User: What chemical problem does this site on the NYN domain-containing protein from the Microgenomates group pose for a nanobody?

Target: MKLTRDQVKQVAKEEFHLNLKGQTAVFIDAANLELSAKDLGFKVDYKNLSEWLNNQVKIVFLGFYTARFDTKEHDGFLTLLKRTGYKLITKHLKLIKNRKDGGHLRKANFDVEIAVDVIKRLDVFDNCILFSGDSDFHYLINELKRVGKTVVVASLKYHVAKELVESSDFYLDLRKIRSKIQRSEKKA

Starting nanobody: QVQLVESGGGLVQPGGSLRLSCAASGFTFSSSLMIWVRQAPGKGPEWIAYIFGRYKGLPDDSTKGRFTISRDNAKNTLYLQMTSLKPEDTALYYCARKAFTPGGPRYRGPGTQVTVSS

Predicted structure:
């Protein structure tokens, strides 16, 4: 039995789980997600995120949109992500000012790249999970729904645009999945 | 019945321009993902442009901003404006409607030949 749009929203709100049928494409704006996690006081473990997503849905695309820096440490991080199953979409940010906390990473804008990658894959997925609260996605979400896609927005409640929440089939507050995706701070 | 019929191809000199048209019928044109594909002799098909809602563009940079996709929903017609044509643009050009579901049906037209030669 396929859930209706209202039933999908109700299930996510009550049980904190995604019960989506069919194939799912995931699009992650890294800067948006990492800023939200920082505001909540944790760091994302991207192996945990991938594992949690795979336990929730059948993934056919797992896109990770992030700025690229020319350091050995960052190259190692990106290599780990690729081996974990993320498809990397990167931009070099040569003009980024050097800050301790990487404060300029959120200035890389991937809205166009995400939209293009969504449109290119309309024939391979039934469901879209967008990790971003950026209101610029409002139109894309409406178009996806018009052609029969189920859309999930995953973001932080106080930082997500109201129209994005209203456009989506349901909203996943990152606080509800923190314990599943956070990085261990201990000896691990 | 879904039909797609291209026109506007022909012989043109390098640096020239052409406007291709694709007449569509048998489906809701305005809500579809429409694309242009080209196939040069001895090569595989190349997806060169798309339009979906207000989104439009080129999936790769082989045409480097020389081509522009557009449509007229009142006439159910898709267009490809080509400028600064090069011999490498010589190919069969066809329009297609992409599916919205995995394994869904796809439709294409028979194509129109573009030949760029001195």
């Amino acid at each position: 039995m396929k859930l209706t749009r209202d039933q999908v929203k109700q299930v996510a709100k009550e049980e904190f789980h995604l019960n989506l049928k069919g194939q799912t494409a995931v699009f992650i704006d890294a800067a948006n997600l990492e800023l939200s996690a920082k505001d909540l006081g944790f760091k994302v473990d991207y192996k945990n995120l991938s594992e949690w997503l795979n336990n929730q849905v059948k993934i056919v695309f797992l896109g990770f949109y992030t700025a690229r820096f020319d350091t050995k440490e960052h190259d190692g991080f990106l290599t780990l992500l690729k081996r974990t199953g993320y498809k990397l979409i990167t931009k070099h940010l040569k003009l980024i000012k050097n800050r301790k906390d990487g404060g300029h990473l959120r200035k890389a804008n991937f809205d166009v790249e995400i939209a293009v990658d969504v449109i290119k894959r309309l024939d391979v997925f039934d469901n879209c999970i967008l990790f971003s609260g950026d209101s610029d996605f409002h139109y894309l979400i409406n178009e996806l729904k018009r052609v029969g896609k189920t859309v999930v927005v995953a973001s932080l409640k106080y930082h997500v645009a109201k129209e994005l929440v209203e456009s989506s089939d349901f909203y996943l507050d990152l606080r509800k999945i923190r314990s599943k995706i956070q990085r261990s701070e201990k000896k691990a | 019945q879904v039909q797609l019929v291209e026109s506007g191809g022909g012989l043109v000199q390098p640096g020239g321009s052409l406007r291709l048209s694709c007449a569509a019928s048998g489906f809701t044109f305005s809500s579809s993902l429409m694309i242009w594909v080209r196939q040069a002799p001895g090569k595989g098909p190349e997806w060169i442009a798309y339009i979906f809602g207000r989104y439009k563009g080129l999936p790769d940079d082989s045409t480097k901003g020389r081509f522009t996709i557009s449509r007229d929903n009142a006439k159910n017609t898709l267009y490809l404006q080509m400028t600064s044509l090069k011999p490498e643009d010589t190919a069969l050009y066809y329009c297609a409607r992409k599916a919205f579901t995995p394994g869904g049906p796809r439709y294409r037209g028979p194509g129109t030949q573009v030949t760029v030669s001195s």

Model: The target mixes oily helical residues, such as I119 and V147, with acidic loop residues, such as D123 and D126. A binder has to cover nonpolar surface while leaving charges with water or a partner. All structures and binding effects here are computed, not measured. Numbering runs sequentially along each chain, not by an antibody scheme.

User: Each mutant alters the running best, initially the starting nanobody. Is F52I, in CDR2, a favourable substitution?

Model: No, it is predicted to be very unfavourable. F52 lies against the target's I119, L122, E143 and V147, whereas the mutant has no reliable bound arrangement. Isoleucine probably cannot span that patch as a ring does.

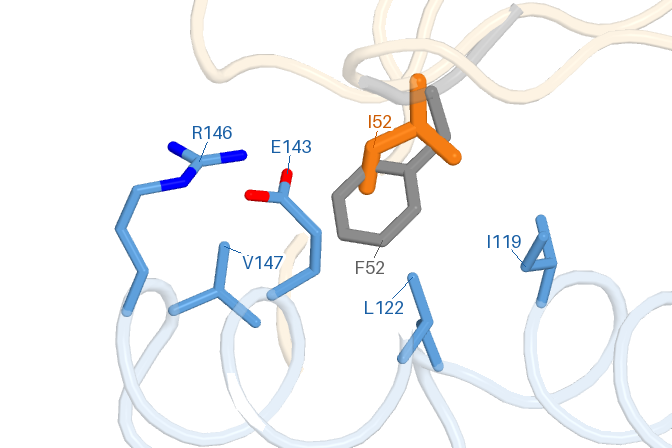
F52I overlaid on the earlier pose near target I119, L122, E143 and V147, with the old side chain gray, the new orange and target residues blue. Each close-up shows one of several predicted models, with close polar atoms joined by dashes; the description keeps to bonds found in a majority of the models.

User: Does F52W strengthen or weaken the complex?

Model: It strengthens the modelled complex and becomes the running best. Tryptophan meets the same target residues as phenylalanine, and its broader ring system may cover them more fully.

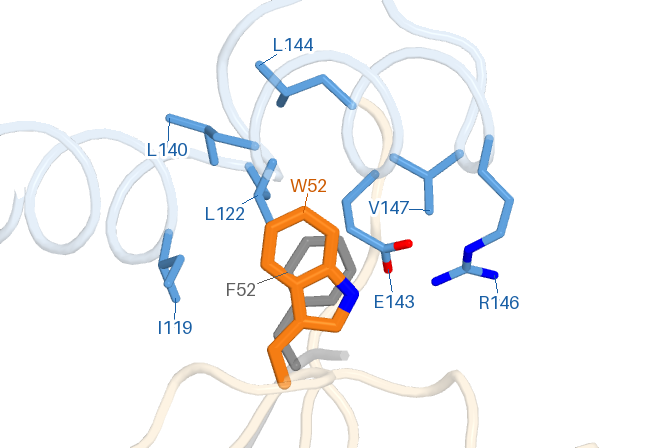
F52W beside target I119, L122, E143 and V147.

User: Is L33I/R54Y a weaker or stronger partner?

Model: Much weaker, the predictions suggest. L33 in CDR1 touches target I119, while R54 in CDR2 rests against target Y139 and makes a backbone hydrogen bond to it. The mutant cannot be placed confidently, and either substitution could be responsible.

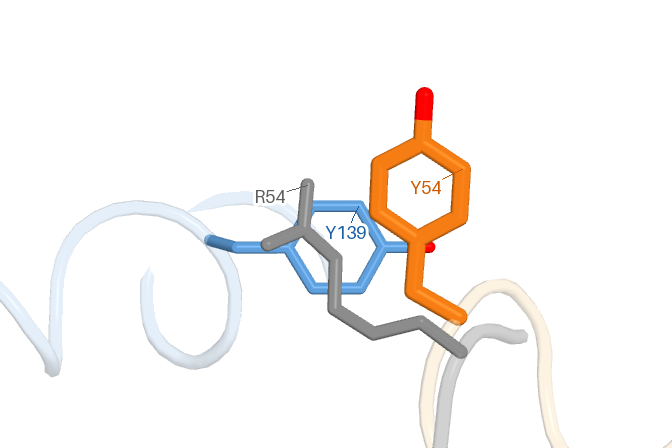
R54Y beside target Y139.

User: Does Y55R/R106P impair binding?

Model: Yes, predicted binding is severely impaired. Y55 in CDR2 nestles among target A115, I119, Y139 and L140, and R106 in CDR3 forms a salt bridge with target D123. No dependable complex emerges for the mutant. Putting charge on an oily patch and removing an ion pair could both contribute.

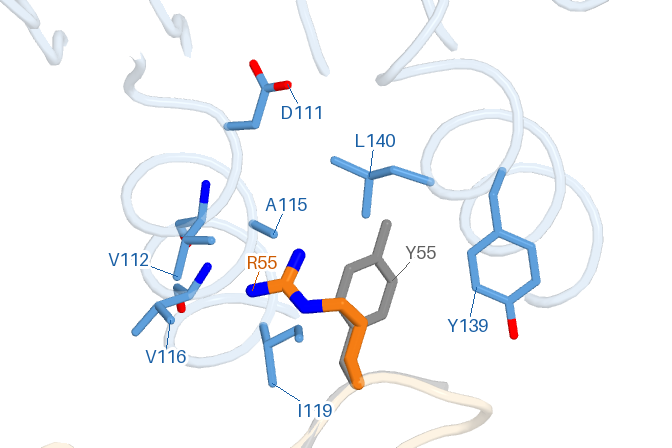
Y55R overlaid on the earlier pose near target A115, I119, Y139 and L140.

User: Does Y55L bind more tightly than the running best?

Model: No, it is expected to bind less tightly. Leucine retains target Y139 and L140 but loses A115 and I119, apparently lacking tyrosine's reach. New contacts from binder W47, P59 and K98 to target I119, V116 and the K120 backbone, respectively, do not make up the difference.

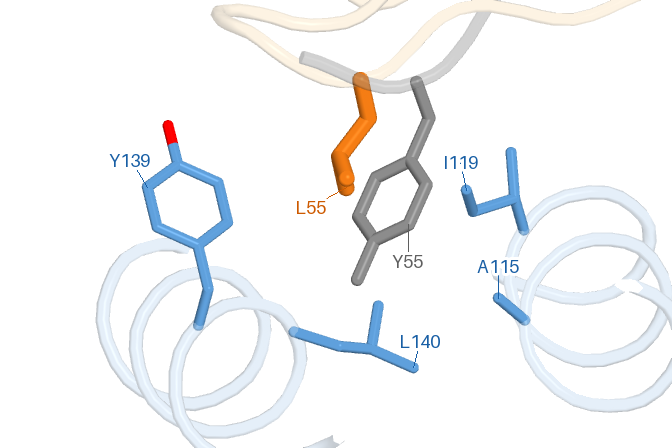
Y55L among target A115, I119, Y139 and L140.

User: Is Y55A a favourable change?

Model: No, it is computed to be highly unfavourable, with no trustworthy placement on the target. A methyl group presumably leaves bare most of the helical surface that tyrosine covers.

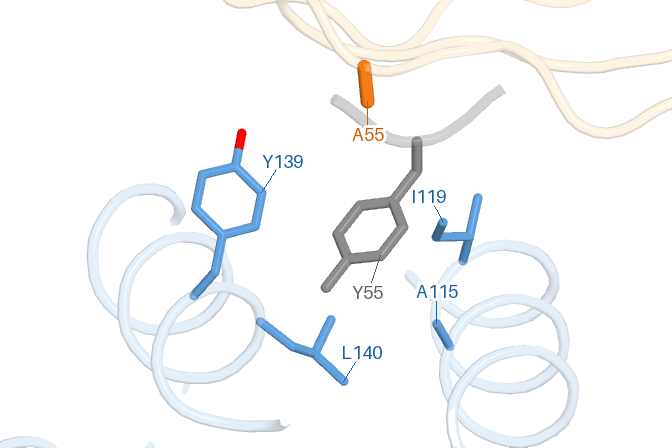
Y55A overlaid on the earlier pose near target A115, I119, Y139 and L140.

User: Does W52S/A99Y strengthen or weaken the complex?

Model: It greatly weakens the predicted complex, leaving its geometry uncertain. Small, polar serine replaces the ring covering target I119, L122, E143 and V147, while bulky tyrosine replaces a CDR3 alanine that only grazes target L122 and D123. Losing the ring is a plausible cause, but this pair cannot separate the effects.

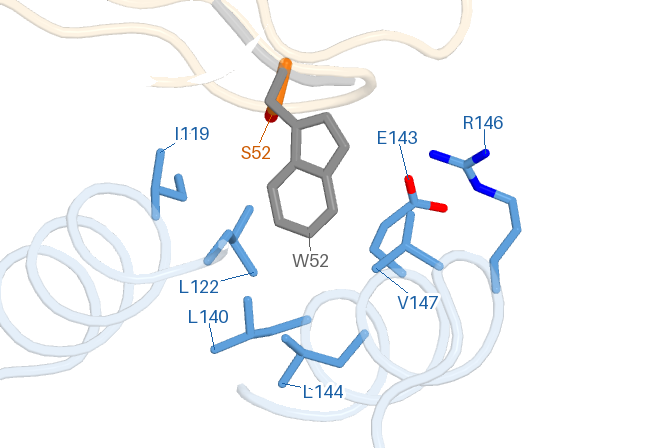
W52S overlaid on the earlier pose near target I119, L122, E143 and V147.

User: Is R54W/A99I a weaker or stronger partner?

Model: Far weaker, by prediction, and no convincing pose results. Tryptophan brings a rigid ring beside target Y139, and isoleucine adds branching near target L122 and D123. Either might crowd its surroundings, but the contacts do not settle it.

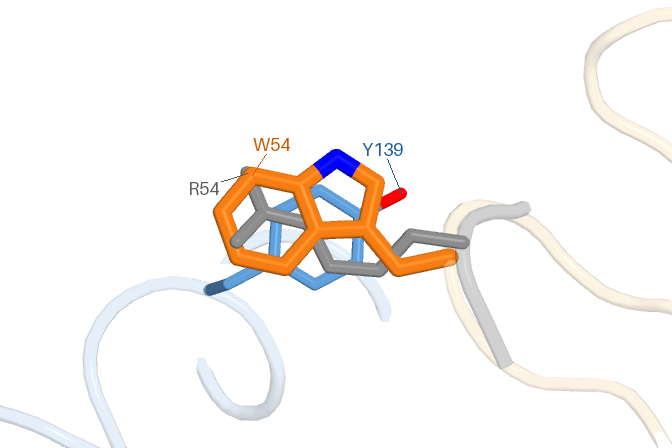
R54W beside target Y139.

User: Does W52M impair binding?

Model: Yes, modelled binding falls sharply. Methionine still touches target L122 and E143 but loses I119 and V147. Hydrophobicity alone seems insufficient, since a thin, flexible chain lacks the breadth of an aromatic face.

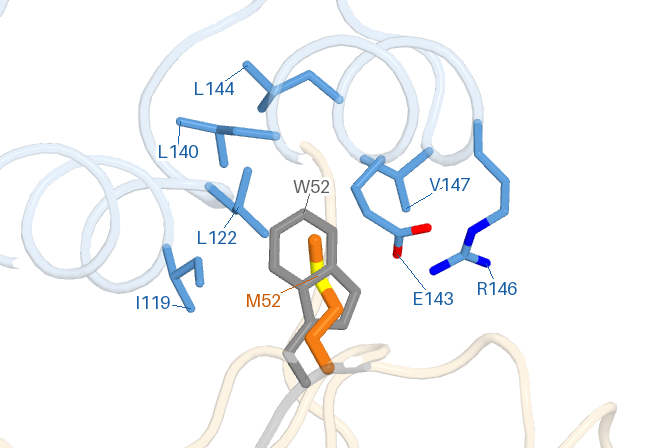
W52M among target I119, L122, E143 and V147.

User: Does A99Y alone bind more tightly than the running best?

Model: No, less tightly in the predictions. Alanine brushes target L122 and D123, while tyrosine only skims D123, so the bulk buys no packing. The loss is smaller than with W52S/A99Y, suggesting that W52S adds harm of its own there.

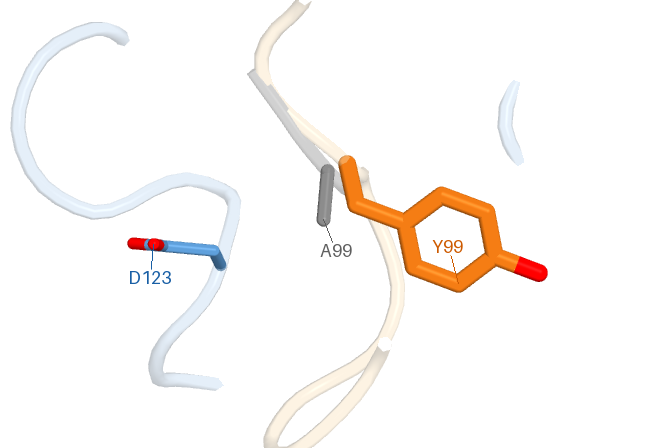
A99Y beside target D123.

User: Is P102R, in CDR3, a favourable substitution?

Model: Yes, it is predicted to be favourable, and it joins F52W in the running best. Proline lies against the target loop from D123 to D126. Arginine forms a salt bridge with target D126, touches Q23 and hydrogen-bonds to the V124 backbone, while its own backbone bonds to that of D123. Binder W47 also gains contact with target I119. Matching the loop's negative charge probably helps.

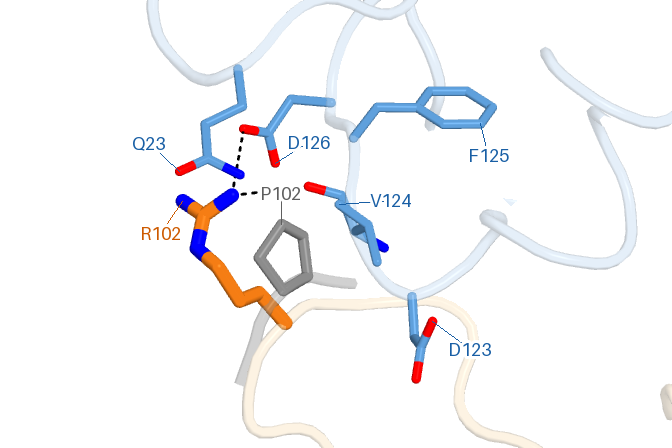
P102R near target Q23, D123, V124, F125 and D126.

User: Does R54L strengthen or weaken the complex?

Model: Neither: computed binding is about the same, so the running best keeps R54. Leucine preserves both the packing and the backbone hydrogen bond with target Y139, which suggests that arginine's charge is dispensable here.

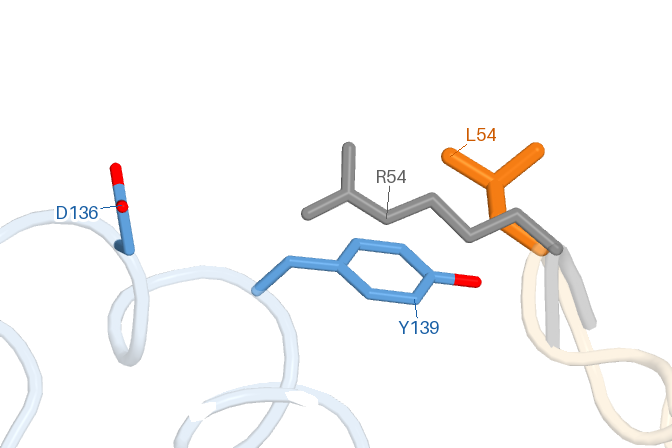
R54L near target D136 and Y139.

User: Is Y55R on its own a weaker or stronger partner?

Model: Much weaker, as modelled. Arginine keeps target Y139 but loses A115, I119 and L140, including tyrosine's hydrogen bond to the L140 backbone. Added contacts from binder P59 to target V116 and binder K98 to the target's K120 backbone do not compensate. A charged chain seems poorly suited to this patch, even with binder R106 intact.

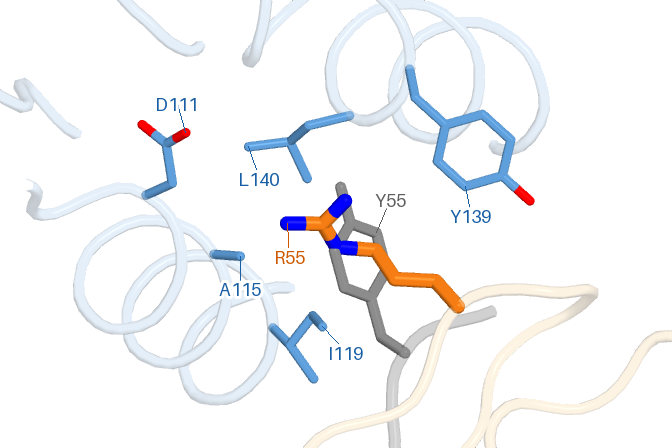
Y55R among target A115, I119, Y139 and L140.

User: Does Y50T, in CDR2, impair binding?

Model: Yes, it is expected to impair binding badly. Y50 covers target V116 and I119, and the mutant has no well-defined bound position. Threonine is probably too short to reach that helix.

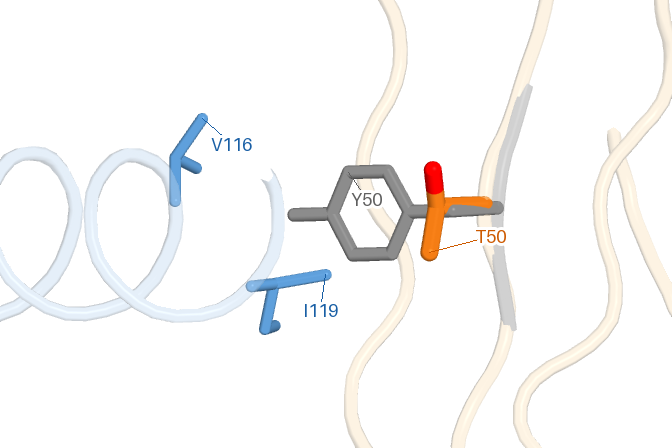
Y50T overlaid on the earlier pose near target V116 and I119.

User: Does S32A/F100V bind more tightly than the running best?

Model: Yes, more tightly by prediction, and both substitutions are kept. Position 32 in CDR1 has no persistent target contact either way. In CDR3, valine preserves phenylalanine's packing against target L122 and V147 and its backbone hydrogen bond to K149. Binder K98 gains a hydrogen bond to the target's K120 backbone, while binder R102 trades its hydrogen bonds to target D123 and V124 for packing against F125 and D126. CDR3 may settle differently, but neither substitution can be credited alone.

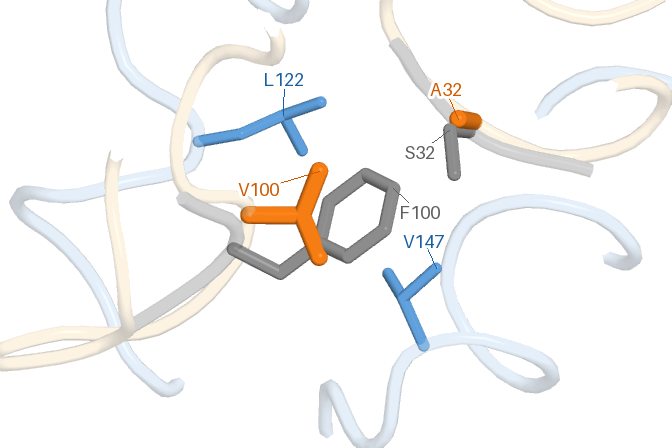
S32A/F100V with target L122 and V147.

User: Which design ranks best overall?

Model: S32A/F52W/F100V/P102R, which is predicted to bind far better than the start and has a confidently modelled interface.

Its sequence: QVQLVESGGGLVQPGGSLRLSCAASGFTFSSALMIWVRQAPGKGPEWIAYIWGRYKGLPDDSTKGRFTISRDNAKNTLYLQMTSLKPEDTALYYCARKAVTRGGPRYRGPGTQVTVSS

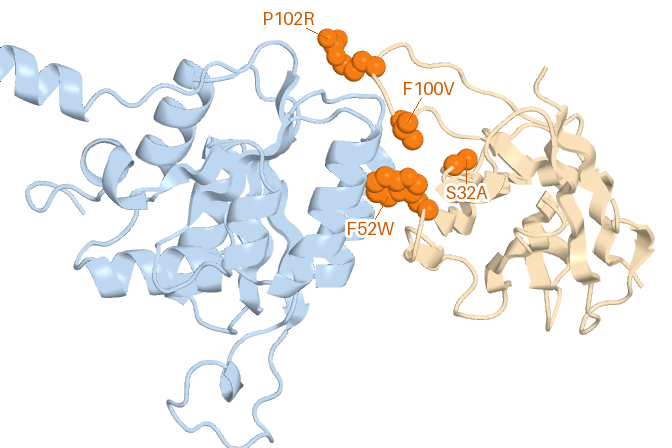
The final complex, with the target pale blue, the binder pale orange and side chains differing from the start as orange spheres.

User: What does this target want from a binder?

Model: The predictions favour an aromatic CDR2 over the target's helices: tyrosine at binder positions 50 and 55 and tryptophan at 52, all meeting target I119 alongside binder L33 and W47. Complementary charges surround this core, pairing binder D60, K98 and R102 with target K120, D123 and D126, respectively. Binder position 54 accepts arginine or leucine, and valine serves at 100, at least together with alanine at 32.

They argue against nonaromatic replacements at binder positions 50, 52 and 55, whether small, greasy or charged, and against tyrosine's bulk at 99. Aromatics at 54 also warrant caution, though they appear only in double mutants.